# Recognition of an HTH hxlR-type domain-containing protein by a minibinder

Target, an HTH hxlR-type domain-containing protein from Pseudomonadota: MNQIIKLNITSKAKSHCPISFAAEVIADHWSVLVLRDIVIHNRRSFNSILINNNENISSATLAKRLKRMCDLELLCTSDDPTHSQRKIYSLTSKGMDLVPIMVEMFRFGKKHTAPSPTATSSAATSPTATSIPENMKRPLSSYEENLFEDLRLTHLNHAENTI

Starting minibinder, 71 residues: QEREEARELLEEALRQYEEREANGGGLSPEDEEEFFMAILFADIRINQGSPESYRFAREYLEAALEVLRRN

The two are predicted to dock like this:
């Protein structure tokens, strides 16, 4: 009874904010990790994700997240030419726009996790906002652009080239 | 062959990074970011599994090793 009253609160009004829409995917723990397995680890089938997921996702959770991402048109399936019952998951053009976001999530995580208990020694120079990395060979943005283009080709053309 | 060579180069870069950390010679935050972004991009390329992707992976790994060498 009290649950029905809580559901009538206007706090459940749909948001038109684009960040709110994106959060339906990005703020969902398992959706992000499944996307990581597909994009970074190139795990493209249900079983390859289920068996190799480092966080031990359940089959029920995995099925729900893959279905949701397909329903949102972020993923698509094609038939595996080597196994008639296996589906291959690929990013759609819409789903490819999540890849730069995942890269930034990696950057944030790497910057703010401290795997060693080093560092409060005063020997560390304080990084300043003025310290900008200088890549003598290539800017980091060039690496990102090449990667995004190749991932796009891999996911979009692979699905089309499955004769 | 090319996949194994790229994977071995990635593991070597990580071993050199870890040895540096163990010896107290840590990278600046900016250099550490550059190193690990190059590692991430190389790993993605290796997992793609084509000869072209392995060549890109080696390029990224050379950039990662240069970060360690210049420090």
């Amino acid at each position: 009874m009290n649950q029905i009253i809580k559901l009538n609160i206007t706090s459940k009004a749909k948001s038109h904010c684009p960040i709110s829409f994106a959060a339906e995917v990005i703020a969902d723990h398992w959706s992000v990790l499944v996307l990581r397995d597909i994009v970074i680890h190139n795990r493209r089938s249900f079983n390859s994700i289920l068996i190799n997921n480092n966080e031990n996702i359940s089959s029920a959770t995995l099925a729900k997240r893959l279905k949701r991402m397909c329903d949102l048109e972020l993923l698509c399936t094609s038939d595996d030419p080597t196994h008639s019952q296996r589906k291959i998951y690929s990013l759609t053009s819409k789903g490819m726009d999540l890849v730069p976001i995942m890269v930034e999530m990696f950057r944030f995580g790497k910057k703010h996790t401290a795997p060693s208990p080093t560092a409060t020694s005063s020997a560390a120079t304080s990084p300043t906002a003025t310290s900008i990395p200088e890549n003598m060979k290539r800017p980091l943005s060039s690496y990102e652009e090449n990667l995004f283009e190749d991932l796009r080709l891999t996911h979009l053309n692979h699905a089309e080239n499955t004769i | 062959q090319e996949r194994e060579e790229a994977r071995e180069l990635l593991e070597e870069a990580l071993r050199q990074y870890e040895e540096r950390e163990a010896n107290g010679g840590g990278l600046s935050p900016e250099d550490e970011e550059e190193f690990f972004m190059a590692i991430l991009f190389a790993d993605i390329r290796i997992n793609q599994g084509s000869p072209e992707s392995y060549r890109f992976a080696r390029e990224y790994l050379e950039a990662a090793l240069e970060v360690l060498r210049r420090n």

The site was a largely helical surface on which the target's Ile40, Val103, Phe106, Leu140, Tyr143, Leu147 and Leu151 formed a hydrophobic patch. The binder's second helix covered it with Phe36, Met37, Leu40, Phe41 and Ile44, flanked by salt bridges from binder Glu33 to target Arg107 and from binder Arg45 to target Asp150. The binder's third helix lay against target Tyr143.

Every structure and every effect on binding described here came from computation, not experiment. Each mutant was built from and compared with the best design up to that point, called the reference.

## Arginine 45 to alanine

Changing arginine 45 to alanine was expected to hurt binding. Besides its salt bridge, this second-helix arginine had rested against target Leu147 and hydrogen-bonded to the backbone of target Asn146. A methyl group could replace neither polar interaction, which probably explained the loss, although the mutant could not be placed reliably on the target.

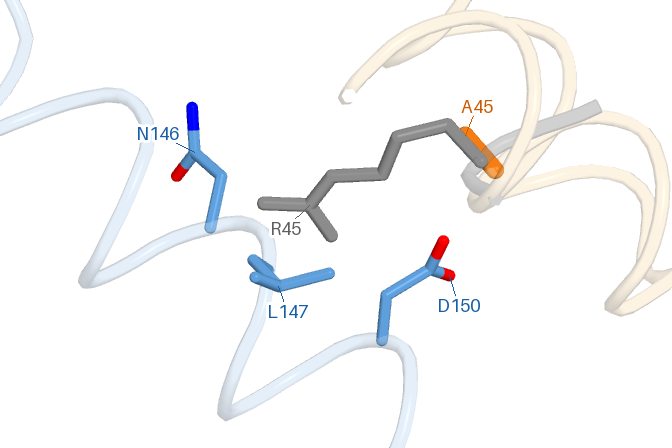
Arginine 45 to alanine, with the old side chain gray, the new one orange, and target Asn146, Leu147 and Asp150 blue. Each close-up shows one of several predicted models, with close polar atoms joined by dashes; the description keeps to bonds found in a majority of the models.

## Arginine 45 to glutamate

Mutating arginine 45 to glutamate was also expected to hurt. No dependable model of the complex emerged, but reversing the charge presumably turned attraction to target Asp150 into repulsion. The arginine was kept.

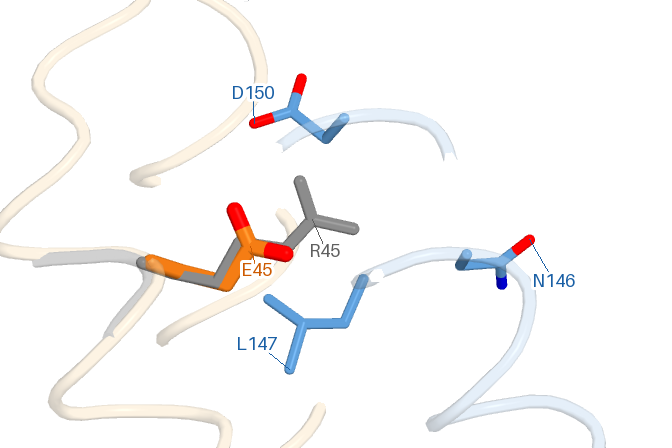
Arginine 45 to glutamate, overlaid on the reference beside target Asn146, Leu147 and Asp150.

## Proline 29 to arginine and phenylalanine 36 to leucine

Together, proline 29 to arginine and phenylalanine 36 to leucine were expected to hurt. Both lay in the second helix, where Pro29 had no consistent partner and Phe36 met target Phe106 and Lys110. Loss of the flat ring was a plausible cause, but the mutant's placement was uncertain and the two effects could not be separated.

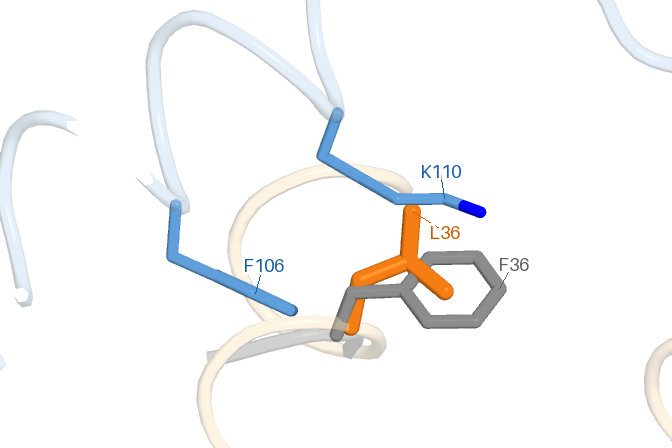
Phenylalanine 36 to leucine, overlaid on the reference beside target Phe106 and Lys110.

## Isoleucine 44 to lysine

The mutation of isoleucine 44 to lysine was expected to hurt binding. The isoleucine had nestled among target Ile40, Leu147 and Leu151. The mutant gave no trustworthy bound structure, but a lysine there would probably have had to shed water without an opposite charge to compensate.

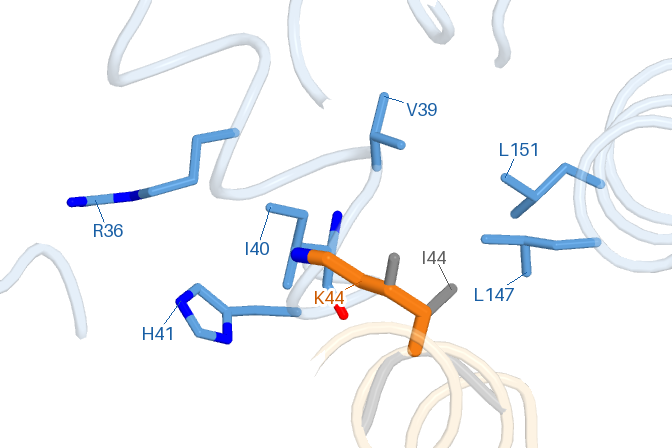
Isoleucine 44 to lysine, overlaid on the reference near target Ile40, Leu147 and Leu151.

## Phenylalanine 41 to lysine

Phenylalanine 41 to lysine was likewise expected to hurt. The ring had spanned target Val103, Tyr143, Glu144 and Leu147. Any attraction between lysine and Glu144 apparently failed to repay the lost nonpolar surface, though the mutant's geometry remained unresolved.

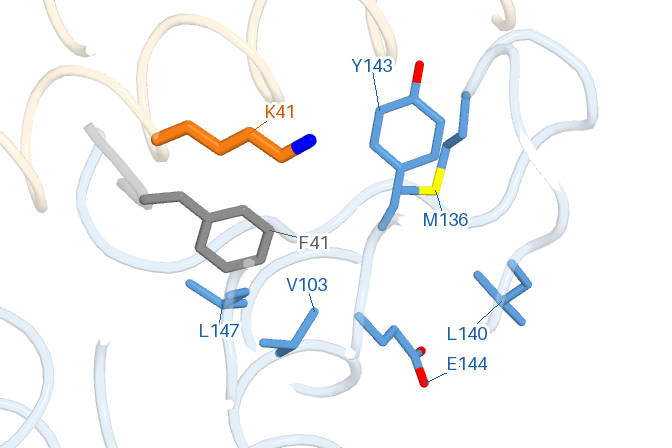
Phenylalanine 41 to lysine among target Val103, Tyr143, Glu144 and Leu147.

## Methionine 37 to threonine and asparagine 47 to serine

Little change was expected from methionine 37 to threonine combined with asparagine 47 to serine. Met37 had reached target Phe106, Arg107 and Leu140, whereas the shorter threonine only grazed Arg107. Serine preserved the asparagine's interactions with the target: a hydrogen bond to the Ile40 backbone, contact with His41 and a bond from its own backbone to Asn42. The binder shifted and its Leu40 gained target Val103, perhaps offsetting the lost packing. The starting design remained the reference.

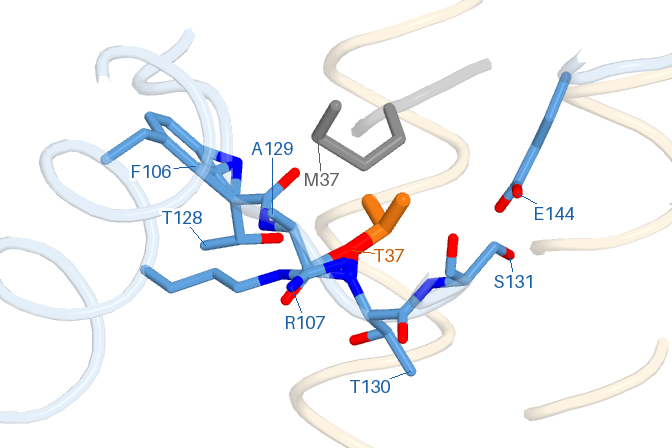
Methionine 37 to threonine, with target residues including Phe106, Arg107 and Glu144.

## Alanine 63 to valine

In the third helix, alanine 63 to valine was expected to help. The local contact did not explain why, since alanine had sat against target Tyr143 and valine merely brushed it. The benefit may have come from a repositioning that brought binder Tyr60 onto target Leu140 and binder Glu66 onto target Ile132. This mutant became the reference.

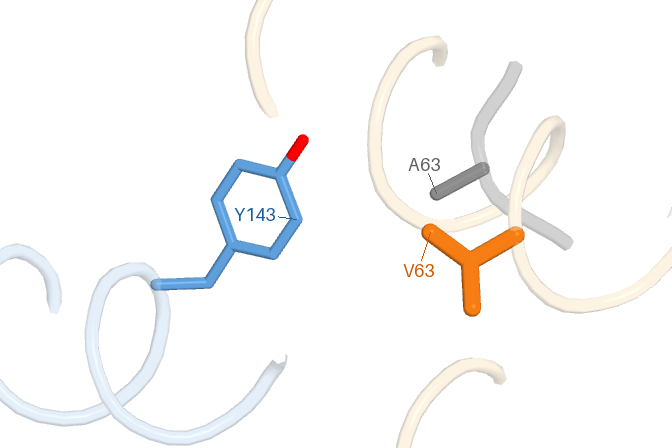
Alanine 63 to valine beside target Tyr143.

## Alanine 38 to leucine and glutamine 48 to leucine

Alanine 38 to leucine and glutamine 48 to leucine, both in the second helix, were together expected to help greatly. Ala38 had scarcely reached target Leu140, but leucine engaged both it and Tyr143. Gln48, which in the reference hydrogen-bonded to target Thr162, gave way to a leucine lying against target Leu151.

As the binder resettled, its Glu59 gained a hydrogen bond to target Tyr143 and its Val63 closed onto the same ring. Binder Phe41 lost target Val103, while binder Tyr60 lost target Leu140 and its bond to the Tyr143 backbone. Fuller coverage of the hydrophobic patch probably outweighed these losses, though neither leucine could be credited alone. Both entered the reference.

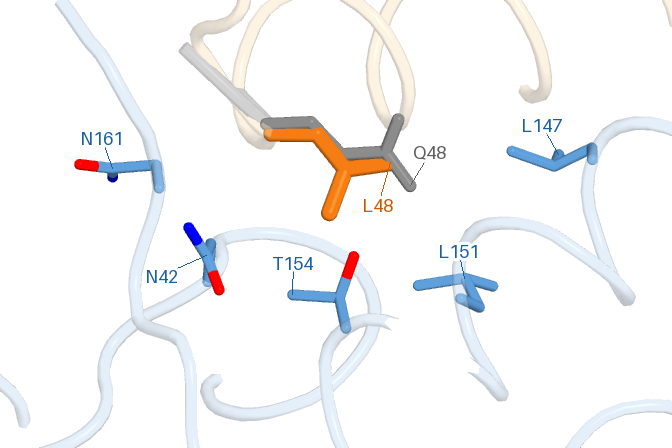
Glutamine 48 to leucine near target Leu147, Leu151 and Thr154, with the earlier binder overlaid on the new complex.

## Tyrosine 60 to phenylalanine

Removing a hydroxyl, by mutating tyrosine 60 to phenylalanine, was expected to hurt. Either ring contacted target Tyr143, but the binder moved, separating its Met37 from target Leu140 and its Leu38 from Tyr143. The hydroxyl may therefore have mattered indirectly, by influencing how the helices sat.

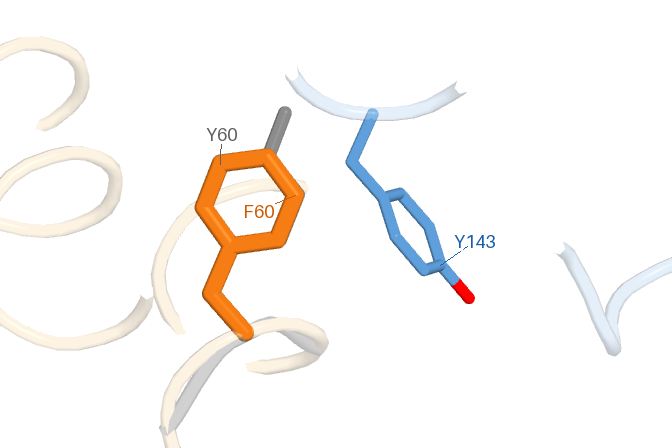
Tyrosine 60 to phenylalanine beside target Tyr143, with the reference binder overlaid on the mutant complex.

## Leucine 14 to threonine and phenylalanine 36 to glutamate

A mutant carrying leucine 14 to threonine and phenylalanine 36 to glutamate was expected to hurt binding. Position 14, in the first helix, had no lasting target contact in either form. Glu36 kept target Lys110 but lost Phe106, and binder Val63 slipped off target Tyr143. A carboxylate seemed a poor substitute for the ring even beside a lysine, although threonine might also have disturbed the binder's fold.

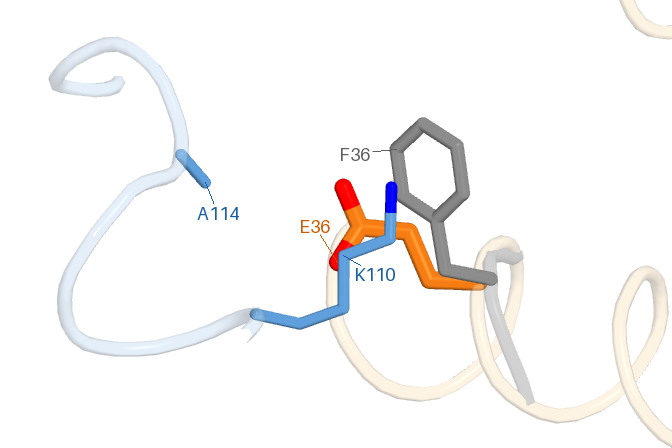
Phenylalanine 36 to glutamate near target Lys110 and Ala114, with the reference binder overlaid on the mutant complex.

## Phenylalanine 41 to glutamate and glutamate 62 to serine

Phenylalanine 41 to glutamate, paired with glutamate 62 to serine, was expected to hurt severely. Glu41 retained the ring's contacts with target Glu144 and Leu147 but lost Leu140, and it brought a negative charge close to that of Glu144. Binder Leu38 also left Leu140, and binder Glu59 and Val63 lost their hydrogen bond and packing, respectively, with target Tyr143. Position 62 went only from no regular contact to skimming target Met136, so repulsion and lost packing at 41 were the likelier causes.

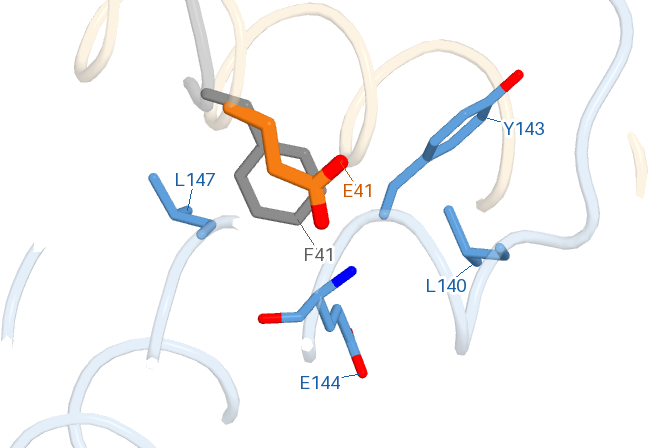
Phenylalanine 41 to glutamate among target Leu140, Tyr143, Glu144 and Leu147.

## Leucine 14 to tyrosine

Leucine 14 to tyrosine was expected neither to help nor to hurt appreciably. Although the binder shifted, neither side chain engaged the target persistently, consistent with a position outside the interface. Leucine was retained.

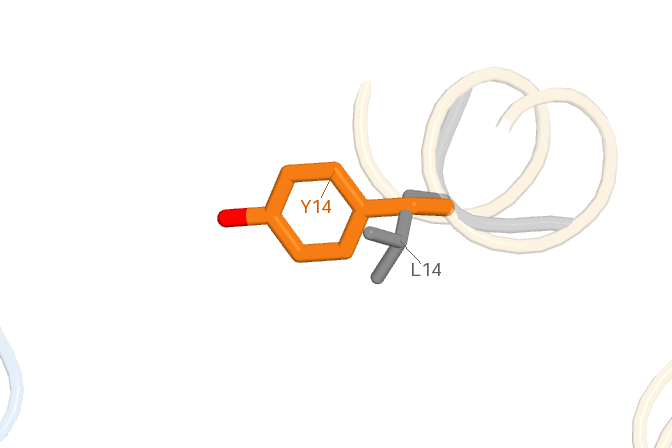
Leucine 14 to tyrosine, with the reference binder overlaid on the mutant complex and no target residue near enough to draw.

## Phenylalanine 36 to tyrosine

Predicted binding stayed about the same on mutating phenylalanine 36 to tyrosine. Both rings lay against target Phe106 and Lys110, suggesting that the hydroxyl was tolerated but added little. The reference was unchanged.

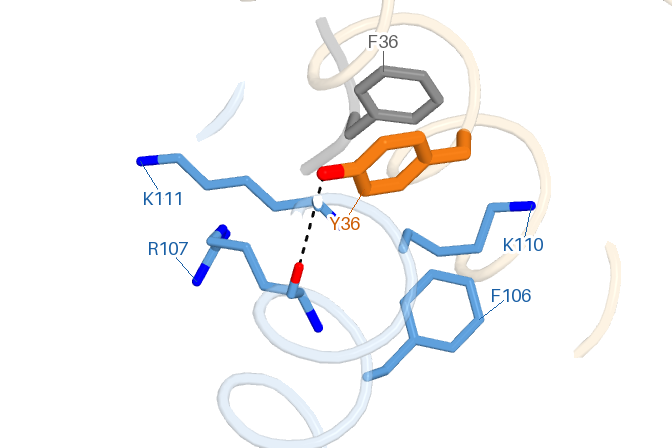
Phenylalanine 36 to tyrosine beside target Phe106, Arg107, Lys110 and Lys111.

## Phenylalanine 36 to histidine and methionine 37 to leucine

The combination of phenylalanine 36 to histidine and methionine 37 to leucine was expected to help. The target partners were unchanged, with Phe106 and Lys110 meeting position 36 and Phe106, Arg107 and Leu140 meeting position 37, so contacts alone did not account for the gain. The smaller, more polar ring and the less flexible leucine may have fitted better as the binder shifted. The pair was carried into the reference, its separate contributions unknown.

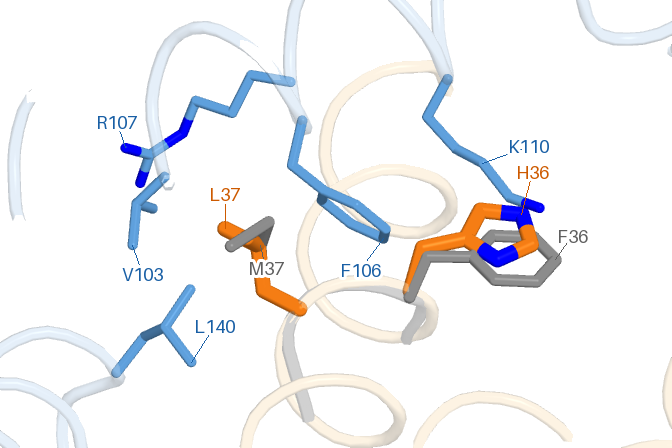
Phenylalanine 36 to histidine and methionine 37 to leucine near target Phe106, Arg107, Lys110 and Leu140, with the earlier binder overlaid on the new complex.

## Phenylalanine 41 to isoleucine and tyrosine 60 to alanine

Mutating phenylalanine 41 to isoleucine and tyrosine 60 to alanine was expected to hurt. Ile41 kept target Glu144 and Leu147 but exchanged Leu140 for Tyr143, which Ala60, unlike the tyrosine, hardly reached. Binder Glu59 lost its hydrogen bond to Tyr143, while binder Arg45 gained one to the target Asn146 backbone. That gain apparently could not make up for the removal of both rings.

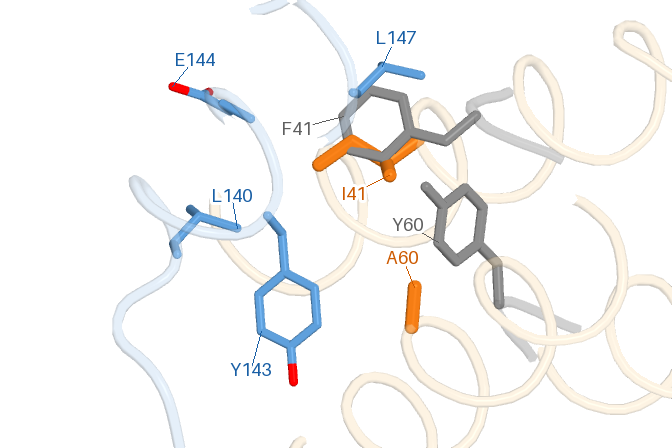
Phenylalanine 41 to isoleucine and tyrosine 60 to alanine beside target Leu140, Tyr143, Glu144 and Leu147.

## Histidine 36 to asparagine and leucine 40 to phenylalanine

Histidine 36 to asparagine with leucine 40 to phenylalanine was expected to hurt greatly. Asn36 kept the histidine's partners, and Phe40 added target Val103 to the leucine's contacts with Ile40 and Phe106. Binder Phe41 also reached Val103. However, the binder's displacement broke the backbone hydrogen bond between its Leu48 and target Thr162, as well as the bond from its Glu59 to target Tyr143. It also brought binder Arg70 near the similarly charged target Lys137.

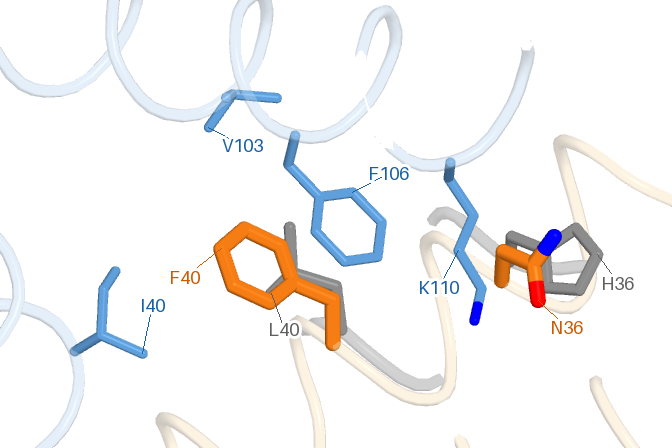
Histidine 36 to asparagine and leucine 40 to phenylalanine near target Ile40, Val103, Phe106 and Lys110.

## Leucine 40 to phenylalanine

On its own, leucine 40 to phenylalanine was again expected to hurt greatly. The same contacts with target Val103 appeared and the same hydrogen bonds to target Thr162 and Tyr143 vanished, although binder Arg45 gained a bond to the target Asn146 backbone. Phenylalanine thus sufficed for a large loss without the asparagine. Its bulk probably levered the binder out of a better overall fit.

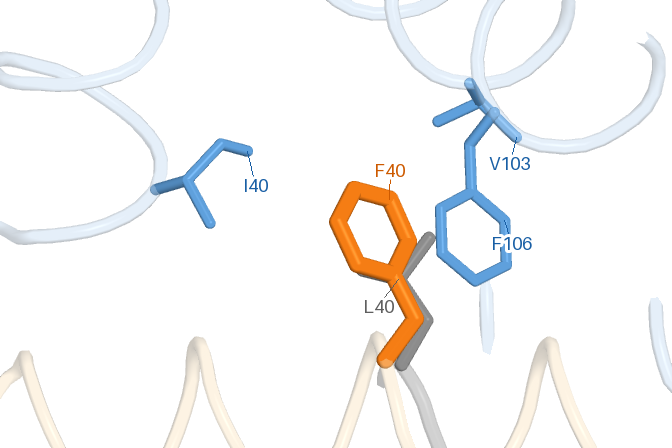
Leucine 40 to phenylalanine among target Ile40, Val103 and Phe106.

## The resulting design

The best design had this sequence: QEREEARELLEEALRQYEEREANGGGLSPEDEEEFHLLILFADIRINLGSPESYRFAREYLEVALEVLRRN

It combined phenylalanine 36 to histidine, methionine 37 to leucine, alanine 38 to leucine, glutamine 48 to leucine and alanine 63 to valine. Its interface was modelled with confidence, and its predicted binding was far better than that of the starting design.

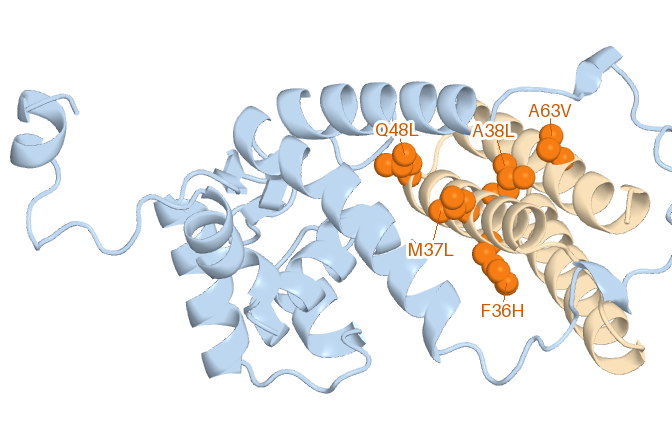
The whole final complex, with the target pale blue, the binder pale orange and the mutated side chains as orange spheres.

## What the target asked of a binder

The predictions favored a continuous, closely fitted hydrophobic face on the binder's second helix. Leu40 and Ile44 covered target Ile40, Phe41 lay between target Leu140 and Leu147, and Leu38 and Leu48 extended the face over target Tyr143 and Leu151. Near target Phe106, a flat ring suited binder position 36, with histidine beside Leu37 the best combination tried.

Polar interactions framed this face: binder Glu33 paired with target Arg107, binder Arg45 paired with target Asp150, and a small polar side chain at binder position 47 bonded to the target's backbone. On the binder's third helix, the preferred arrangement gathered Glu59, Tyr60 and Val63 around target Tyr143.

The predictions disfavored charge at binder positions 41 and 44, removal or reversal of the charge at 45, replacement of Tyr60, and the bulk of phenylalanine at 40. Added hydrophobic surface appeared useful only where there was room for it.